Q: The target is a Retrotransposon Copia-like N-terminal domain-containing protein from Acereae.

Target sequence: MANNQSNNSSTTQSPNASSSSTKAMDFSSLAKTLSLNLTLKLDHTNYIYWKTQVLTAIEALDLEGFITGEKTPPPKLITVETGDTTEQQENPDFLNFKKSDKLLMSWIFSTLTPSVLGQVTNSKSSFKVWSKIERTYA

Starting antibody Fv, numbered sequentially along each chain: VH: EVQLVQSGAEVKKPGESLKISCKGSGYTFTSYNMHWVRQAPGQRLEWMGSIAAGDGDPAYNQKFKDRFVFSLDTSVSTAYLQISSLKAEDTAVYYCARQASGGLDYWGQGTTVTVSS VL: DIQMTQSPSSVSASVGDRVTITCSASQGIGFYLNWYQQKPGKAPKLLIYHASKLQSGVPSRFSGSGSGTDFTLTISSLQPEDFATYYCQYAFGEVWTFGGGTKLEIK

Computed backbone of the complex, before any changes:
Amino acid sequence: MANNQSNNSSTTQSPNASSSSTKAMDFSSLAKTLSLNLTLKLDHTNYIYWKTQVLTAIEALDLEGFITGEKTPPPKLITVETGDTTEQQENPDFLNFKKSDKLLMSWIFSTLTPSVLGQVTNSKSSFKVWSKIERTYA
Amino acid sequence: EVQLVQSGAEVKKPGESLKISCKGSGYTFTSYNMHWVRQAPGQRLEWMGSIAAGDGDPAYNQKFKDRFVFSLDTSVSTAYLQISSLKAEDTAVYYCARQASGGLDYWGQGTTVTVSS
Amino acid sequence: DIQMTQSPSSVSASVGDRVTITCSASQGIGFYLNWYQQKPGKAPKLLIYHASKLQSGVPSRFSGSGSGTDFTLTISSLQPEDFATYYCQYAFGEVWTFGGGTKLEIK
């Protein structure tokens, strides 16, 4: 829980961007802590209990938008004006979205038994993974 | 002001196809999912599916996977619903709606489709 | 699949009445439930999202409550413009399900 206690940094406060990036990058640390209390992996017998534990953890991290569909991927490319011309560049918001989504996917996979994981291995996003699980077991 | 404007009413015969348009304005089109909802006469609202406007990824209600296709043209901020091999049971009002905050906060005016022999 | 059941299918009430409409899910859906109002010939209008959160521009006489499987929409003092059909909706991922609707009629 100890946040970065360093006051040696030359910048003393970066209020909002650090919070968002820290939350996304802190997911792995928080997921490890939550996983220490998880003895339950999803199989054909325990969906309701699995959903309760896993969805609560996702909501506590404010990541549920990736699986509810409330958070949508931004455009992959953006147009940037450079002098008199315009260029297509990779959208940093898309890169951050995909990074967070992949981290969430990885954690969700860690909560699945091998037989369930085999059912979702071709899914390309947390949204599709969760939707397939819900259609199968709900 | 956010607006979704749909193409006009259609009268079709069984076996024909149609394509409904839904043009969004007053917001960043690619930042929101677009949904399609239909309502047959006297019936409940029925969710058909959605499409992520940022990457064009559709999600279909299993009932509507076969003859219904969602697409986009982001250069004109427009979503499309294409229905092929029309049946009499496709007679309904078709709505597009934008997703925000867990719900569908802005809706098109609806497109009435009548399929009769 | 998750089924949404609304009760009653219709209700008659007078202006000024307090009206309660219920919605039940076939299994726990947390707070991922929306309420819509639809007048004849018009598109639905979002009233409540996430079970209890009031959509911007919606009068405060509307409120939602519940979680899990049982949800309630309440209109605290019915106005003439509130006579409409009301729908609940589970909305999560690719599992979006409307209830059957409740028609609110003038007595």

A: All structures and binding outcomes here are computer predictions, not measurements.

Q: What does heavy Y32W + heavy P58I do?

A: It is predicted to destabilize the complex severely. In the parent sequence, heavy Y32 only grazes target T72, while the backbone of heavy P58 hydrogen-bonds to target K128. The mutant cannot be placed reliably on the target, so neither change can be singled out.

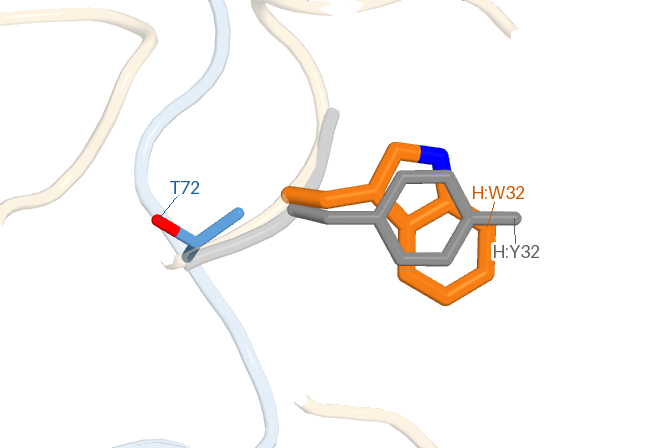
Heavy Y32W near target T72, overlaid on the parent's pose, with the old side chain gray, the new one orange and the target's residues blue. Dashes in these pictures mark polar contacts in a single prediction; the text follows the consensus of the predictions, so the two can differ.

Q: How about heavy G102L + light V95L?

A: Predicted affinity is about the same, so the parent sequence stays. Heavy G102 hardly reaches target E70, whereas leucine rests against both target T68 and E70. Light L95 meets target E134 as valine does. Hydrogen bonds appear from heavy Q99 to the target G69 backbone and from heavy S101 to target E70, but light H50 loses its bond to that glutamate. The gains and losses may cancel.

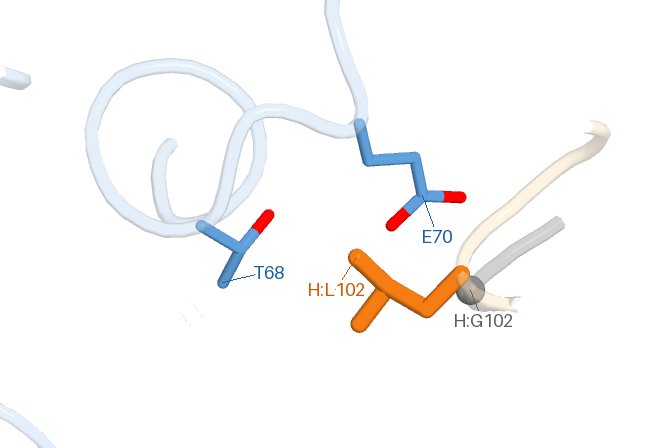
Heavy G102L with target T68 and E70.

Q: What happens with light Y32H?

A: Predicted affinity is much lower. Light Y32 hydrogen-bonds to target E59 and lies against target T68. The mutant has no dependable bound structure, but a plausible reading is that the shorter histidine cannot supply both the ring contact and the reach of the tyrosine hydroxyl.

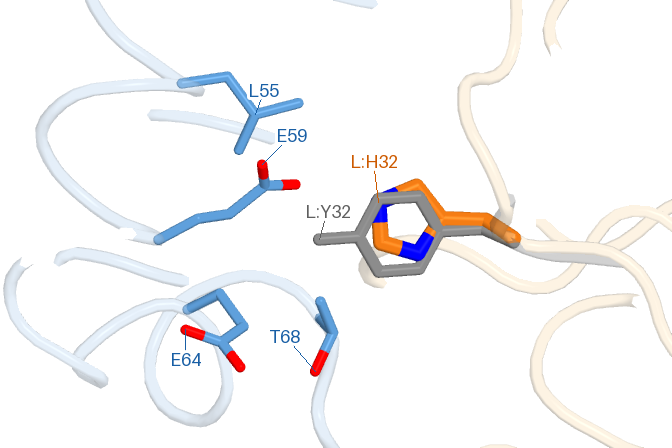
Light Y32H overlaid on the parent's pose, with target L55, E59, E64 and T68.

Q: And heavy G102Q + light G93M?

A: This pair is predicted to destabilize the complex greatly. In the parent sequence, heavy G102 skims target E70, and light G93 forms a backbone-to-backbone hydrogen bond with target T68. So close an approach may leave little room for methionine, though the mutant's placement is uncertain and either change could contribute.

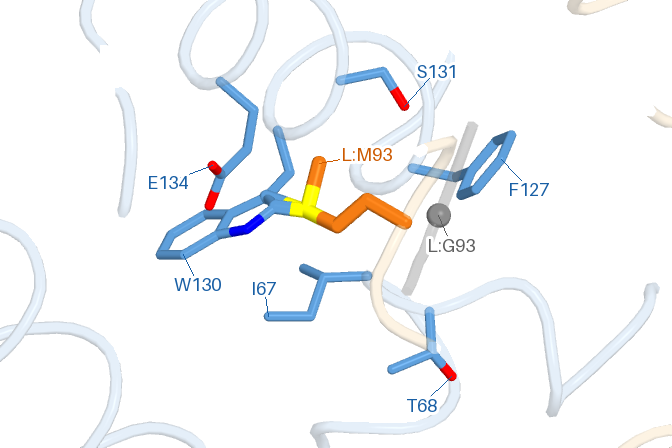
Light G93M among target I67, T68, F127, W130, S131 and E134.

Q: How does light F31K fare?

A: Predicted affinity is higher, and this mutant becomes the parent sequence. The phenylalanine ring sits against acidic target E59, while lysine makes only glancing contact with target E59 and E64. Closer packing therefore does not explain the gain. More likely, a flexible, positively charged side chain suits this acidic patch better than a hydrophobic ring.

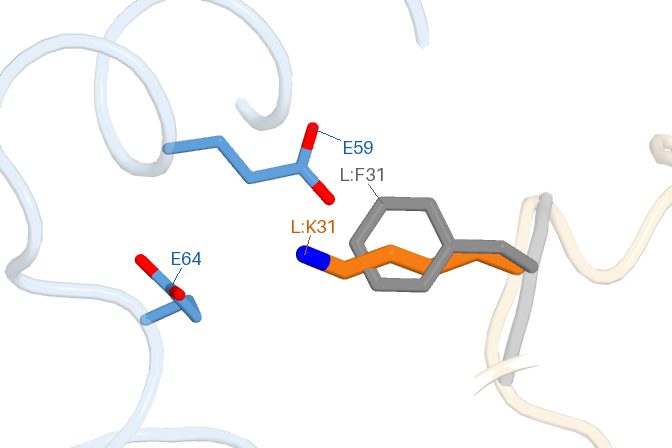
Light F31K beside target E59 and E64.

Q: What comes of heavy A52Q + light G93V?

A: The mutant has far lower predicted affinity and is dropped. Heavy position 52 trades contact with target P73 for target F127. Light V93 presses against target I67, F127, W130 and S131, but lacks glycine's backbone bond to target T68. Heavy N33 also loses its hydrogen bonds to target G69 and T72, and heavy T30 leaves target P75. New interactions, including a salt bridge from light K31 to target E64, apparently cannot compensate. The branched valine may push the binder out of position, although its effect is not isolated.

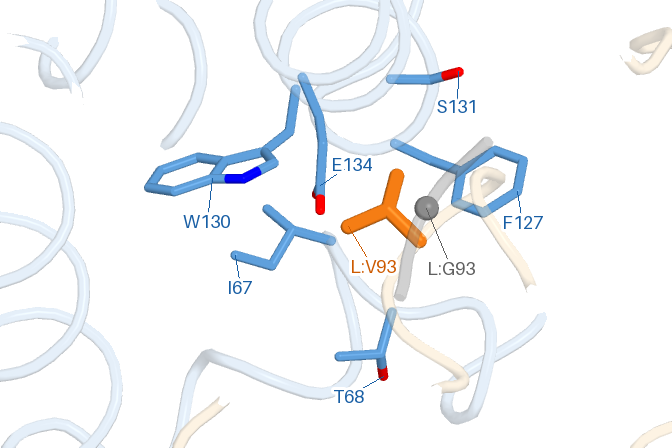
Light G93V with target I67, T68, F127, W130 and S131, the parent overlaid on the mutant's pose.

Q: What about heavy G102S + light Y90F?

A: Together they are predicted to destabilize the complex sharply. Heavy S102 gains closer contact and a backbone hydrogen bond with target E70. Light F90, lacking the hydroxyl, loses tyrosine's hydrogen bond and packing with target E134. Light Q27, G28 and E94 also lose interactions with target A138, K51 and S131, respectively. The hydroxyl may help anchor the light chain, but the serine could share the blame.

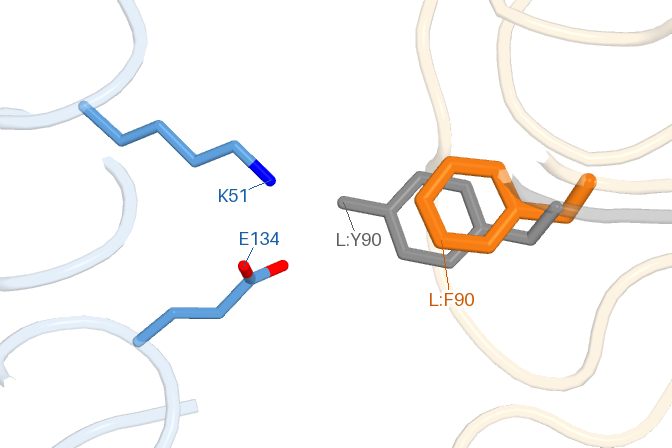
Light Y90F with target K51 and E134.

Q: What does heavy Y32F do?

A: It leaves predicted affinity essentially unchanged and is not kept. Either ring merely brushes target T72, suggesting that this tyrosine's hydroxyl contributes little to the interface.

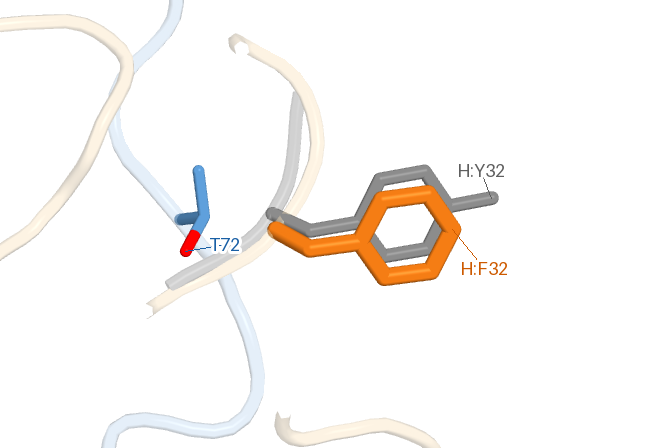
Heavy Y32F beside target T72.

Q: And heavy D55Y + light F92P?

A: Predicted affinity is far lower. In the parent sequence, heavy D55 touches target P73, and light F92 nestles among target L55, I67, T68 and W130. Proline would remove the aromatic ring from that largely hydrophobic patch and could reshape the loop. That remains an inference, since the changes come together and the mutant's binding arrangement is unresolved.

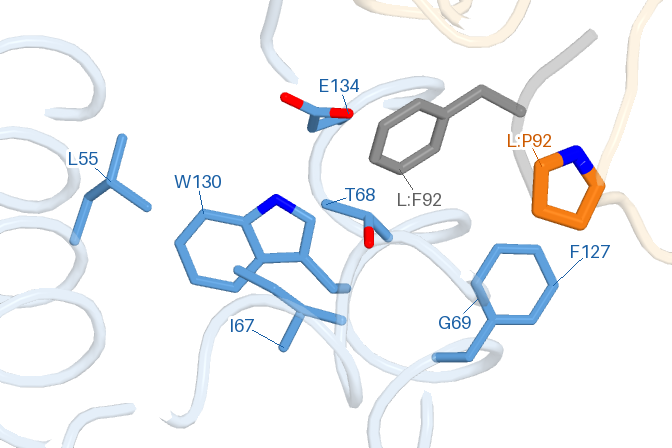
Light F92P with nearby target residues, including L55, I67, T68 and W130.

Q: How does light G93S compare with the parent sequence?

A: It is predicted to destabilize the complex. Serine keeps the backbone bond to target T68, touches target F127, and adds hydrogen bonds to that residue's backbone and to target S131, so the contacts alone do not explain the loss. Perhaps the site needs glycine's small size or backbone freedom, which would also fit the methionine and valine mutants.

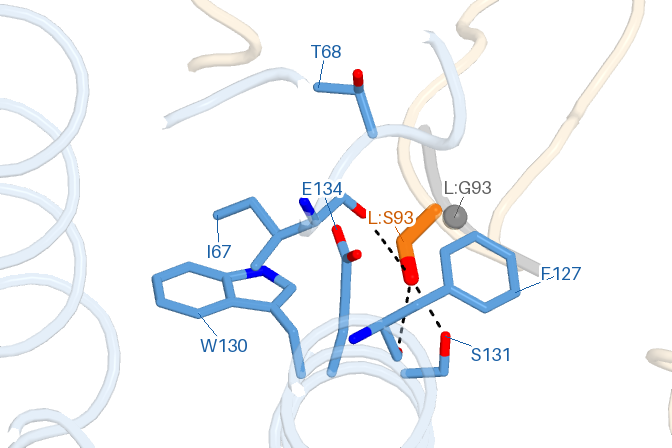
Light G93S among target I67, T68, F127, W130, S131 and E134.

Q: What is the result of heavy A52F + heavy D55I?

A: The pair is predicted to stabilize the complex, and both changes join light F31K in the parent sequence. The old residues each contact only target P73. Keeping that contact, heavy F52 extends to target G69 and F127, and heavy I55 to target K76 and F94. These nonpolar side chains probably bury more of the target's proline and aromatic surface, though their separate contributions are unknown.

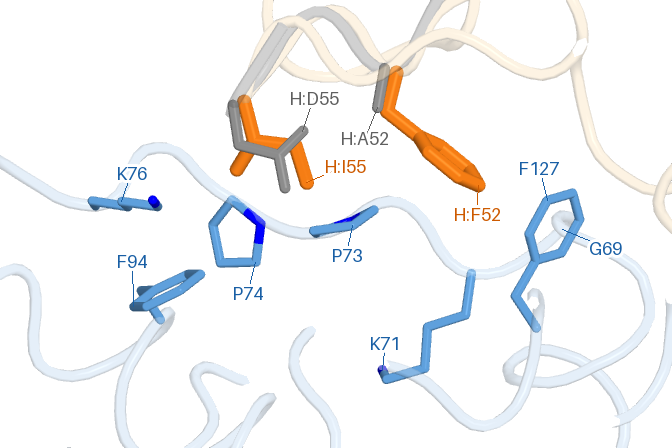
Heavy A52F + heavy D55I with target residues including G69, P73, K76, F94 and F127.

Q: What about heavy G102D?

A: Much lower predicted affinity follows. Glycine lies just within reach of target E70, so aspartate could bring like charges together. No trustworthy bound structure emerges to confirm that repulsion.

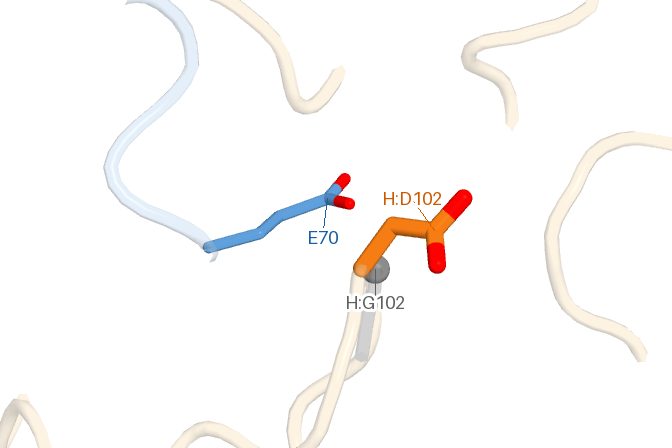
Heavy G102D overlaid on the parent's pose, beside target E70.

Q: And heavy G102Y?

A: This too is predicted to destabilize the complex strongly, so glycine stays. What replaces its faint contact with target E70 is unclear, because the mutant cannot be positioned with confidence. Size alone is a poor explanation, since leucine is tolerated alongside light V95L in the starting sequence. The long, rigid ring may be the wrong shape for the space.

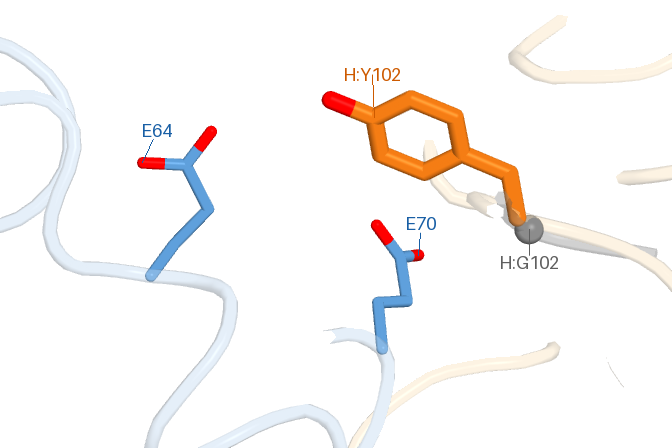
Heavy G102Y overlaid on the parent's pose, with target E64 and E70.

Q: What does heavy Q99R + light E94L give?

A: Predicted affinity holds roughly level, and the parent sequence is retained. Heavy Q99 only skirts target G69 and E70, whereas arginine forms a salt bridge with target E70 and a hydrogen bond to the target T68 backbone. Light L94 preserves contact with target F127 and S131 and touches target R135, but gives up glutamate's salt bridges to target K128 and R135. Other contacts shift too, with heavy D57 pairing with target K128 and heavy N33 losing its bond to target T72. A useful change may be offsetting a costly one.

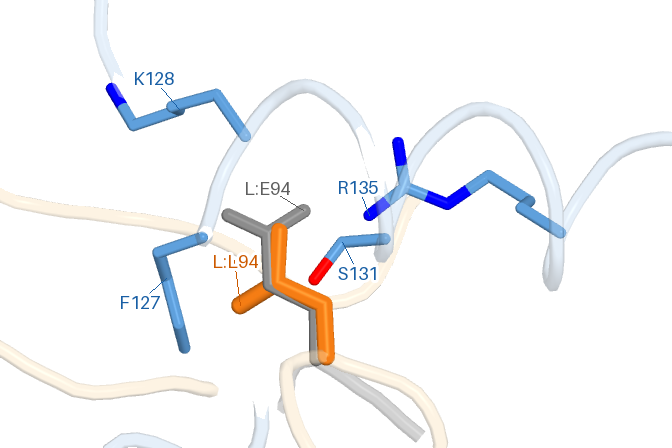
Light E94L with target F127, K128, S131 and R135.

Q: How does light E94Y fare?

A: Predicted affinity is lower. Tyrosine still lies against target F127 and S131, but the salt bridges to target K128 and R135 disappear, as does the backbone hydrogen bond to target S131. Light D1 and Q27 also let go of target A138. Despite new salt bridges elsewhere, this suggests that an acidic side chain is the better match between these basic target residues.

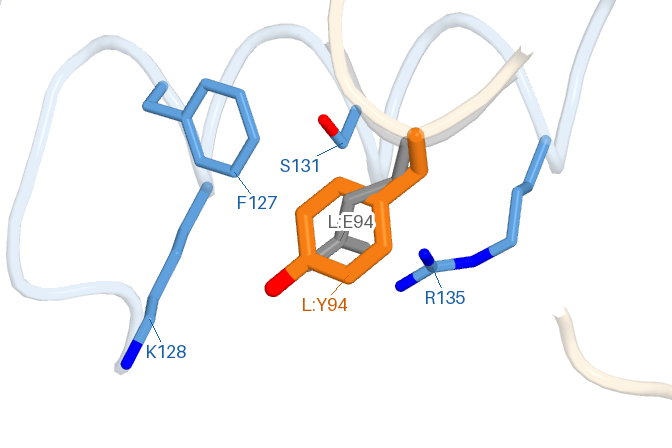
Light E94Y with target F127, K128, S131 and R135.

Q: What happens with heavy N33S + heavy Q99R?

A: This mutant is predicted to stabilize the complex and becomes the parent sequence. Heavy S33 gives up asparagine's hydrogen bonds to target G69 and T72 and only grazes the latter, which heavy F52 now contacts. Heavy R99 again bonds to the target T68 backbone and pairs with target E70, this time with light E94 intact. The added charge pairing plausibly helps, and serine may make room for its larger neighbours, but neither change is tested alone.

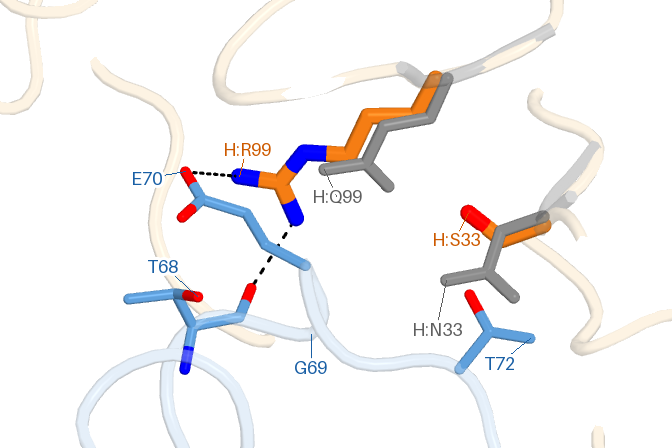
Heavy N33S + heavy Q99R with target T68, G69, E70 and T72.

Q: Which design is best overall?

A: It carries heavy N33S + heavy A52F + heavy D55I + heavy Q99R + light F31K. Its predicted affinity is far higher than that of the starting Fv, and its interface is modelled with confidence.

Final sequence: VH: EVQLVQSGAEVKKPGESLKISCKGSGYTFTSYSMHWVRQAPGQRLEWMGSIFAGIGDPAYNQKFKDRFVFSLDTSVSTAYLQISSLKAEDTAVYYCARRASGGLDYWGQGTTVTVSS VL: DIQMTQSPSSVSASVGDRVTITCSASQGIGKYLNWYQQKPGKAPKLLIYHASKLQSGVPSRFSGSGSGTDFTLTISSLQPEDFATYYCQYAFGEVWTFGGGTKLEIK

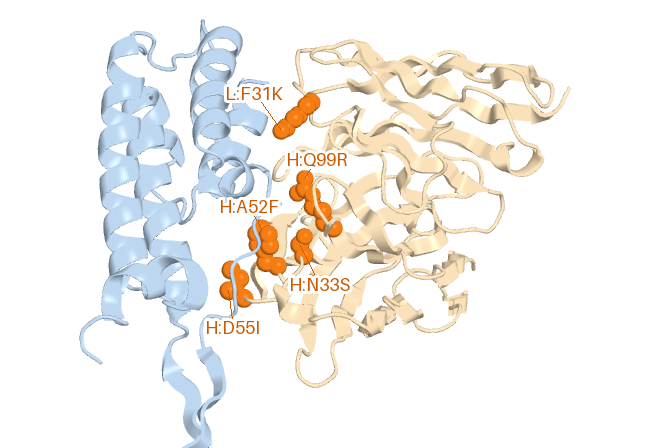
The whole final complex, with the target pale blue, the binder pale orange and the side chains that differ from the start as orange spheres.

Q: What does this target want from a binder?

A: The predictions favor complementary charges around hydrophobic contacts. That means lysine at light 31 near target E59 and E64, arginine at heavy 99 against target E70, and glutamate at light 94 between target K128 and R135. The arginine is favored in combination with a small serine at heavy 33.

For the nonpolar surfaces, they favor phenylalanine at light 92 against target L55, I67 and W130, and heavy F52 with heavy I55 across target P73, F94 and F127. Tyrosines at light 32 and light 90 supply hydrogen bonds to target E59 and E134, while glycine at light 93 brings the backbone up to target T68.

They disfavor adding a side chain at light 93, shortening light Y32 to histidine, exchanging light E94 for tyrosine, or putting aspartate or tyrosine at heavy 102. Extra contacts alone do not ensure higher predicted affinity: a side chain appears to help when its charge and shape suit the site and the light chain's anchors stay in place.